The target is an ATP-binding protein from Actinomycetes, possibly a single domain of it.

Target sequence: MEVKIGVQHAPREIVLESGQTAEEVEQSVADALAGKAQLLSLTDDKGRKVLVPADRIAYVEIGEPTTRRVGFGAL

Starting nanobody (both chains are numbered sequentially): QVQLVESGGGLVQTGDSLRLSCAASGRTFSIIIMGWFRQAPGKERELVAAISWSRGTIYYADFAKGRFTISRDNAKNMLYLRMSSLKPEDTAVYYCAAIARPPGGRRLLPFDYWGQGTQVTVSS

All structures and binding effects here are model predictions rather than experimental findings.

## Variant 1

In p.Tyr59His + p.Arg106Ala, the binder's CDR2 Tyr59 starts out hydrogen-bonded to target Asp31 and resting on Ala34 and Lys36, while CDR3 Arg106 pairs its backbone with target Ile62. The variant shows essentially unchanged predicted binding relative to the starting design. It cannot be placed reliably on the target, so the tie says little about either position. Neither mutation is kept.

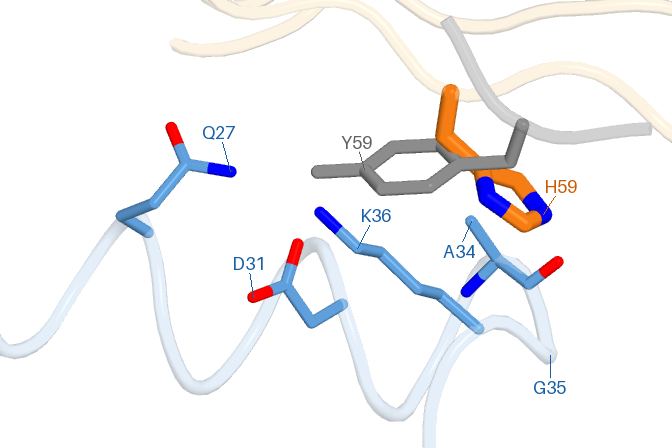
Binder p.Tyr59His near target Asp31, Ala34 and Lys36, with the old side chain gray, the new one orange and target residues blue. The close-ups each come from a single predicted structure, whose polar contacts are dashed; the text follows the consensus of the predictions, so the two can differ.

## Variant 2

The pair p.Ile58Thr + p.Phe111Tyr changes a CDR2 residue with no steady contact and a CDR3 ring lying against target Ala34. When it is introduced, predicted binding improves, making this the best design so far. Thr58 makes no steady contact either, Tyr111 only grazes target Leu33 and Ala34, and binder Leu108 leaves target Glu26. These contacts do not explain the gain.

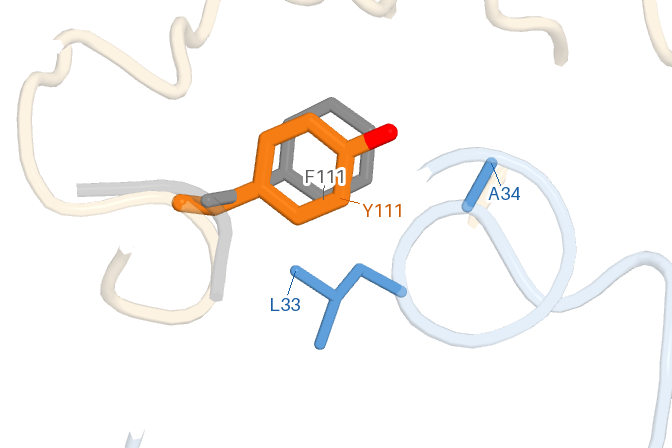
Binder p.Phe111Tyr beside target Leu33 and Ala34.

## Variant 3

Next, p.Arg107Leu + p.Leu108Trp alters the CDR3 stretch along the target's strand. Arg107 lies on target Tyr59 and forms a salt bridge with Glu61; Leu108 touches target Val29 and shares a backbone hydrogen bond with Val60. As a result of the pair, predicted affinity falls below that of the best design so far. No dependable pose emerges. The lost charge, the bulky tryptophan or both may be responsible, and both mutations are dropped.

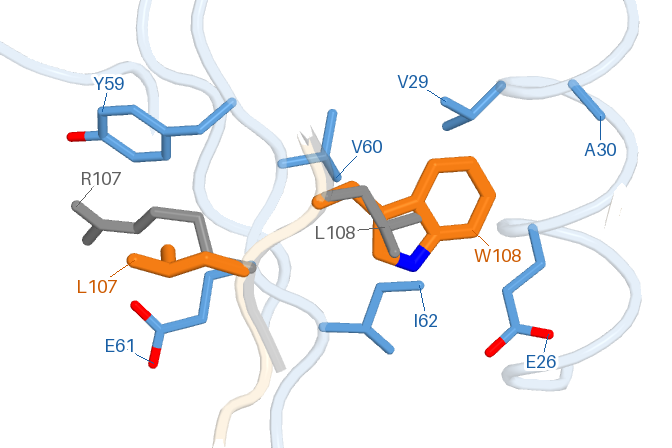
Binder p.Arg107Leu + p.Leu108Trp near target Val29, Tyr59, Val60 and Glu61.

## Variant 4

On its own, p.Arg107Met replaces the arginine that contacts target Tyr59 and Glu61. The variant shows reduced predicted binding and is discarded. Its pose is uncertain, but methionine is similarly long and flexible while lacking a charge, which suggests that the salt bridge matters.

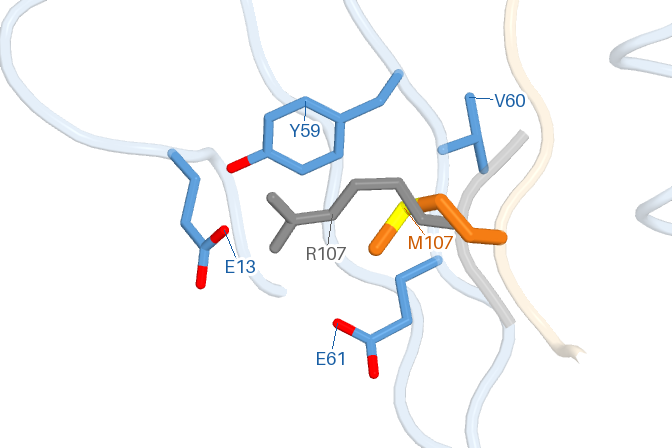
Binder p.Arg107Met near target Glu13, Tyr59 and Glu61.

## Variant 5

In p.Ile33Val + p.Leu108Ile, CDR1 Ile33 sits on Ala30 of the target's helix, and Leu108 contacts target Val29 and Val60. When both mutations enter the best design so far, predicted binding improves, and they are carried forward. Val33 touches target Ala34 as well as Ala30, while Ile108 preserves the leucine's contacts. A smaller side chain may sit more snugly on these alanines, though either mutation could account for the gain.

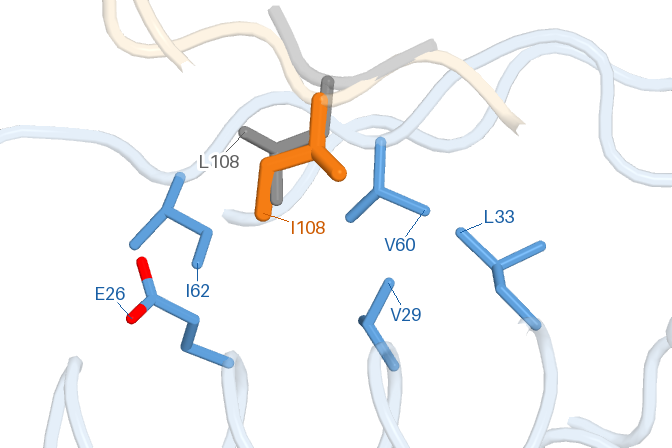
Binder p.Leu108Ile near target Val29, Leu33 and Val60.

## Variant 6

The mutation p.Ser52Val changes a CDR2 serine with no steady target contact. As a result, predicted affinity increases, and Val52 is retained. It settles against target Ala30, while binder Thr57 loses contact with target Lys36. The likely benefit is that a compact nonpolar group covers the alanine's methyl group better than serine does.

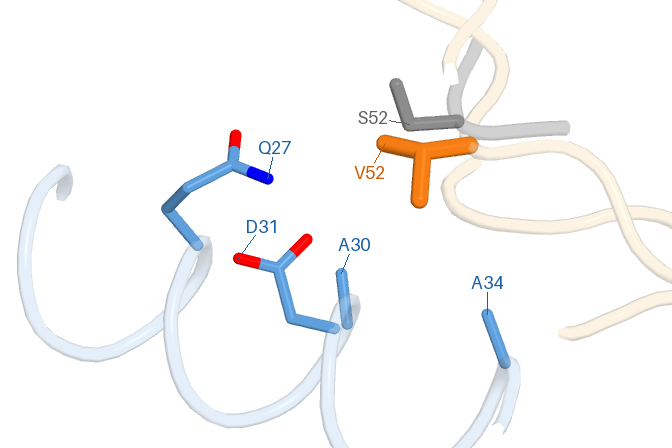
Binder p.Ser52Val near target Gln27, Ala30 and Asp31.

## Variant 7

The combination p.Ile32Val + p.Tyr59Asp + p.Arg107Met spans all three binder loops. Ile32 touches target Glu26 and Ala30, binder Tyr59 covers target Ala34, Gly35 and Lys36, and Arg107 pairs with target Glu61. The variant shows greatly reduced predicted binding and is rejected. No reliable pose is found. Met107 is already unfavorable alone, and shrinking the other two side chains may remove further packing.

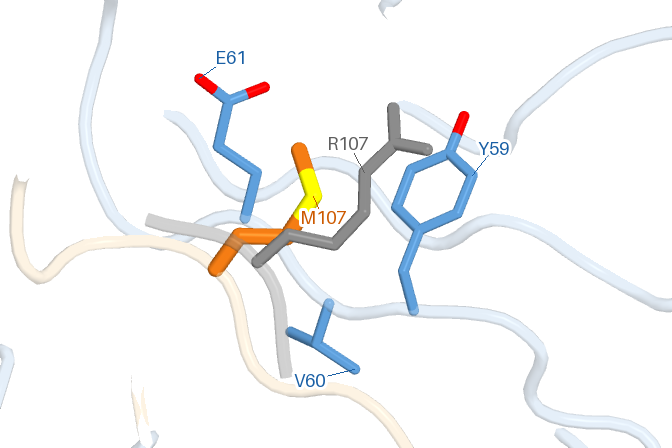
Binder p.Arg107Met near target Tyr59, Val60 and Glu61.

## Variant 8

Within CDR2, p.Arg55Asp + p.Thr57Ser replaces an arginine that touches target Gln27 and forms a salt bridge with Asp31, and a threonine with no steady contact. When the pair is introduced, predicted binding improves, giving a new best design so far. Binder Asp55 and Ser54 both hydrogen-bond to target Gln27, and Ser57 to target Lys36, while binder Arg106 leaves target Gly63. The new bonds may outweigh both the lost salt bridge and the repulsion between Asp55 and target Asp31.

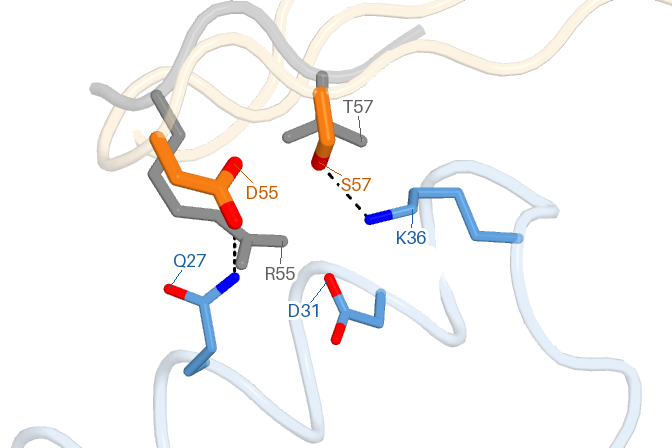
Binder p.Arg55Asp + p.Thr57Ser near target Gln27, Asp31 and Lys36.

## Variant 9

Both residues changed by p.Thr58Ser + p.Tyr111Arg make only glancing contacts, Thr58 with target Lys36 and Tyr111 with target Leu33 and Ala34. As a result of the pair, predicted affinity drops sharply, and neither mutation stays. Ser58 behaves like the threonine, Arg111 has no steady contact, and binder Leu109 gains contact with target Tyr59. A charge may suit the nonpolar helix surface poorly, but these small shifts hardly explain so large a loss.

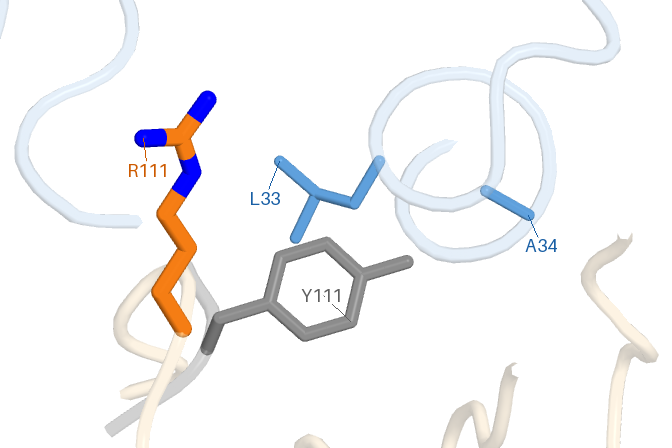
Binder p.Tyr111Arg beside target Leu33 and Ala34.

## Variant 10

In p.Val33Ile + p.Ser57Val, Val33 lies on target Ala30 and Ala34, and Ser57 hydrogen-bonds to target Lys36. The variant shows much weaker predicted binding and is set aside. Ile33 adds target Leu33, and CDR3 gains contacts, including a salt bridge from Arg107 to target Glu13. However, Val57 loses the lysine, binder Ser54 and Asp55 release target Gln27, and Ile32 leaves target Ala30. Disruption of the CDR2 hydrogen bonds plausibly outweighs the additions.

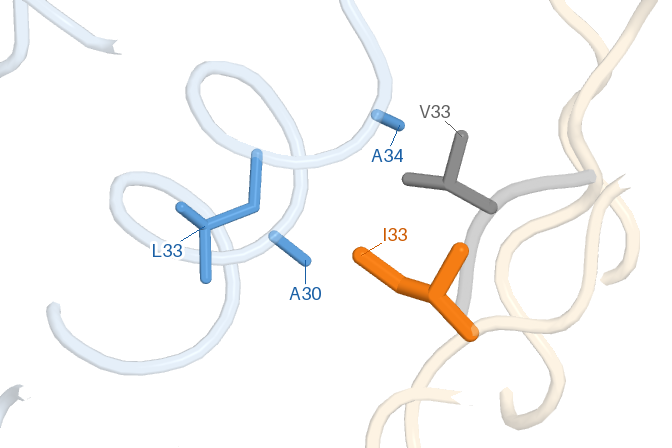
Binder p.Val33Ile near target Ala30, Leu33 and Ala34.

## Variant 11

The pair p.Val52His + p.Arg107Ile replaces the valine on target Ala30 and the arginine on target Tyr59 and Glu61. When it enters the best design so far, predicted binding is greatly weakened, so it is dropped. His52 keeps Ala30 and hydrogen-bonds to target Gln27, but binder Ser54 and Asp55 lose their bonds to that residue. Ile107 touches Glu61 without a salt bridge. Either loss could contribute.

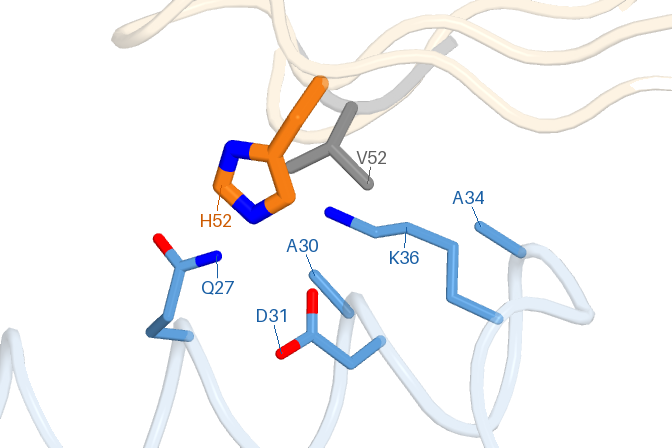
Binder p.Val52His near target Gln27, Ala30 and Asp31.

## Variant 12

The mutation p.Arg101Lys changes the CDR3 residue that forms a salt bridge with target Glu26. With this exchange, predicted affinity holds. Lysine makes the same bridge, suggesting that either positive side chain serves. Arg101 stays.

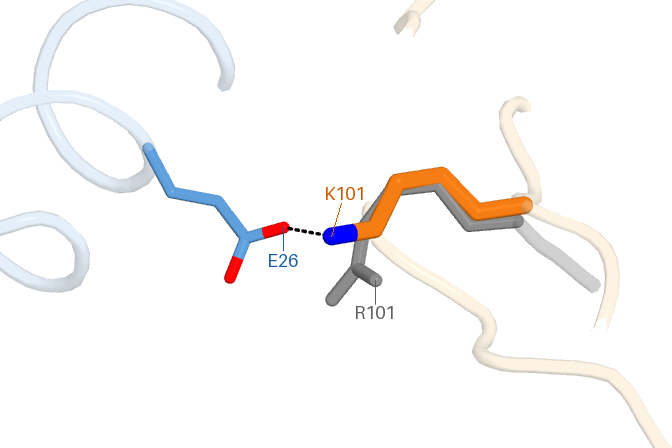
Binder p.Arg101Lys beside target Glu26.

## Variant 13

In CDR3, p.Pro102Leu + p.Pro103Leu + p.Leu109Glu replaces two prolines without steady contacts and a leucine that brushes target Ala58 and Tyr59. The variant shows improved predicted binding and becomes the best design so far. Glu109 rests on target Tyr59, Leu103 grazes target Glu61, and Leu102 makes no steady contact. Binder Arg101 adds packing on target Glu26, while Ile32 leaves target Ala30. Removing the rigid prolines may let the loop settle better, but no mutation can be credited individually.

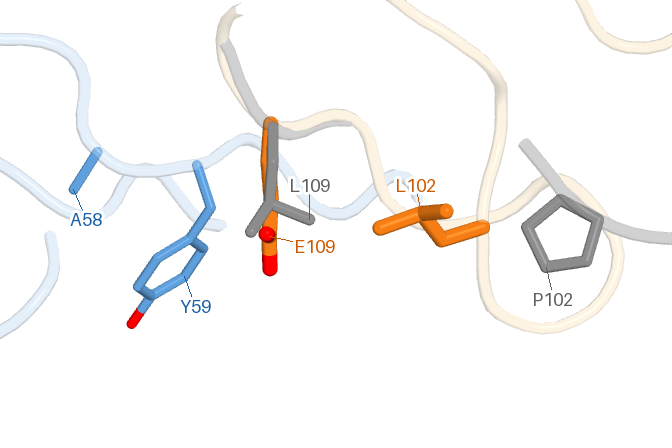
Binder p.Pro102Leu + p.Leu109Glu with target Ala58 and Tyr59.

## Variant 14

Also in CDR3, p.Ile99Val + p.Gly104Arg changes an isoleucine on target Leu33 and a glycine with no steady contact. When the pair is introduced, predicted binding is left essentially unchanged, and it is not adopted. Val99 still reaches Leu33, and Arg104 finds no partner. Binder Tyr111 gains a hydrogen bond to the Leu33 backbone and Pro110 reaches target Ile57, but Arg107 loses packing on target Glu61. These shifts may cancel out.

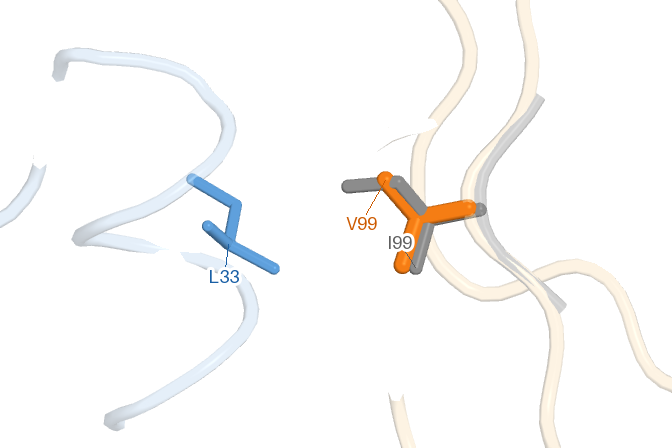
Binder p.Ile99Val beside target Leu33.

## Variant 15

In p.Ser57Glu + p.Arg101Tyr, Ser57 hydrogen-bonds to target Lys36 and Arg101 pairs with target Glu26. As a result of the two mutations, predicted affinity falls steeply, and both are rejected. The pose is unreliable. Tyrosine cannot form the salt bridge, and glutamate may be too long for the serine's place despite its attraction to lysine.

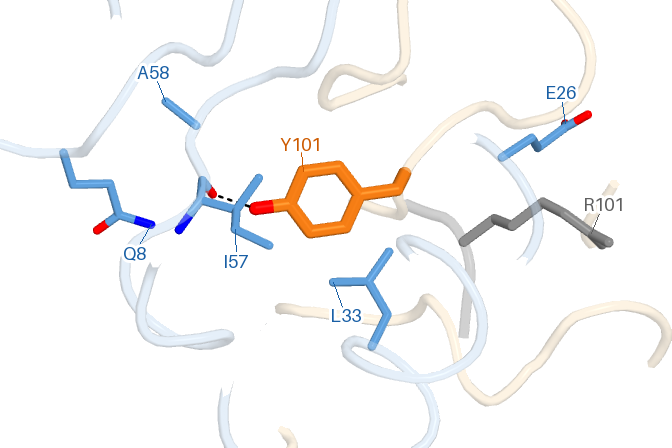
Binder p.Arg101Tyr near target Glu26, Leu33 and Ile57.

## Variant 16

The pair p.Ser57Gln + p.Ile108Val changes the serine bonded to target Lys36 and the isoleucine contacting target Val29 and Val60. The variant shows greatly reduced predicted binding and is not kept. Gln57 maintains the lysine contacts, and Val108 keeps the backbone bond to Val60 but no longer reaches Val29. That lost nonpolar contact is a plausible cause, although glutamine's extra bulk may also cost something.

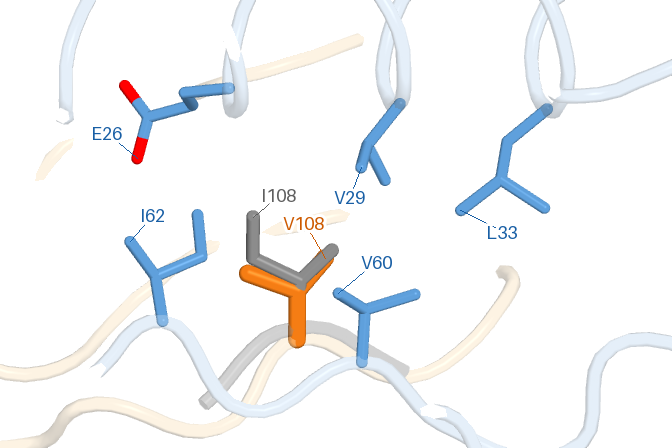
Binder p.Ile108Val near target Val29 and Val60.

## Variant 17

Neither residue in p.Trp53Val + p.Asp112Ala, in CDR2 and CDR3 respectively, touches the target steadily. When the pair is introduced, predicted binding weakens, so the original residues remain. The replacements make no steady contact either. Binder Arg101 loses packing on target Glu26, while Ile32 and Pro110 gain target Ala30 and Ile57 respectively. The contacts give no clear explanation; loop shape may be involved.

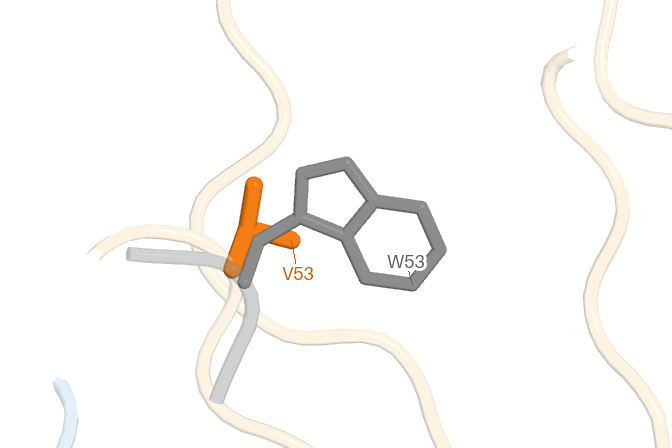
Binder p.Trp53Val, with no target residue close enough to draw.

## Variant 18

In p.Ser57Ala + p.Arg107Leu, Ser57 bonds to target Lys36, and Arg107 lies on target Tyr59 and pairs with Glu61. As a result of these mutations, predicted affinity decreases, and both are dropped. Ala57 and Leu107 touch the same residues, but the hydrogen bond and salt bridge are gone. Packing alone seems insufficient at one or both sites.

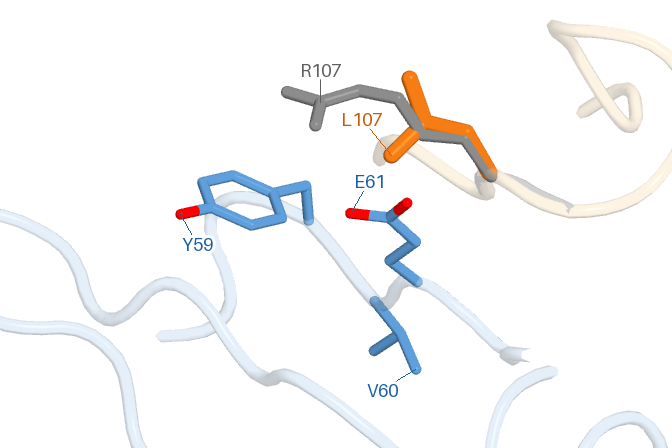
Binder p.Arg107Leu near target Tyr59, Val60 and Glu61.

## Variant 19

The pair p.Ala50Leu + p.Arg107Ile replaces a CDR2 alanine against target Ala34 and the arginine paired with target Glu61. The variant shows much weaker predicted binding and is discarded. It has no dependable pose. Leucine may crowd the helix, adding to the probable cost of removing the charge.

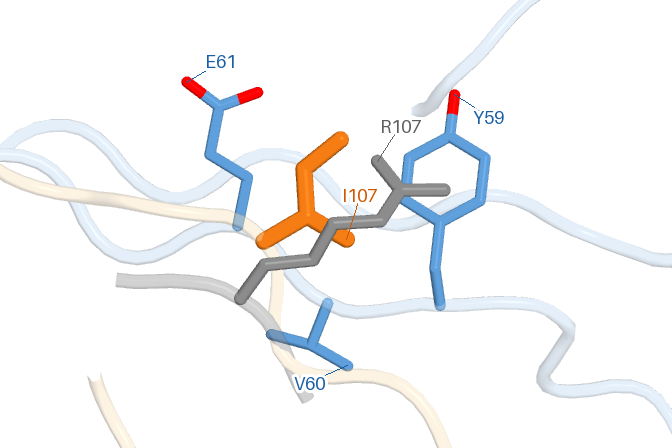
Binder p.Arg107Ile near target Tyr59, Val60 and Glu61.

## What the predictions favor

Variant 13 is the best design overall, with a confidently modelled interface and far better predicted binding than the start. It carries p.Ile33Val + p.Ser52Val + p.Arg55Asp + p.Thr57Ser + p.Ile58Thr + p.Pro102Leu + p.Pro103Leu + p.Leu108Ile + p.Leu109Glu + p.Phe111Tyr.

Final sequence: QVQLVESGGGLVQTGDSLRLSCAASGRTFSIIVMGWFRQAPGKERELVAAIVWSDGSTYYADFAKGRFTISRDNAKNMLYLRMSSLKPEDTAVYYCAAIARLLGGRRIEPYDYWGQGTQVTVSS

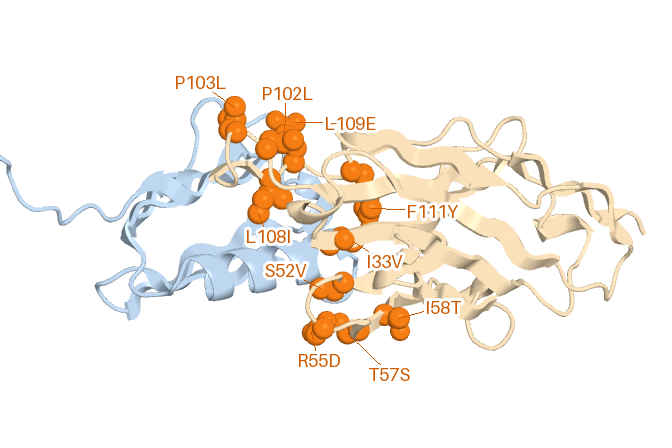
The final complex, with the target pale blue, the binder pale orange and side chains that differ from the start as orange spheres.

Against the target's helix, the predictions favor compact nonpolar side chains: binder Val33 and Ala50 on its alanines, Ile99 and Pro110 on Leu33, and an isoleucine at 108 to reach Val29. Valine at binder position 52 helps on its own, although its Ala30 contact is not evident in the final model. Binder Tyr59 covers the helix end and the adjoining loop.

Along the target's strand, binder residues 106 and 108 make backbone hydrogen bonds to Ile62 and Val60. Positive charges are favored at binder position 107, facing target Glu61, and at 101, facing target Glu26, where lysine also serves. Small polar residues suit CDR2, with Ser54 bonding to target Gln27 and Ser57 to target Lys36.

The clearest thing to avoid is a nonpolar residue at binder position 107, since every such variant is predicted to bind less well. Replacing Ser57, enlarging positions 33, 50 or 52, putting tryptophan or valine at 108, removing the charge at 101 and adding one at 111 also look unfavorable, though each is seen only alongside another mutation.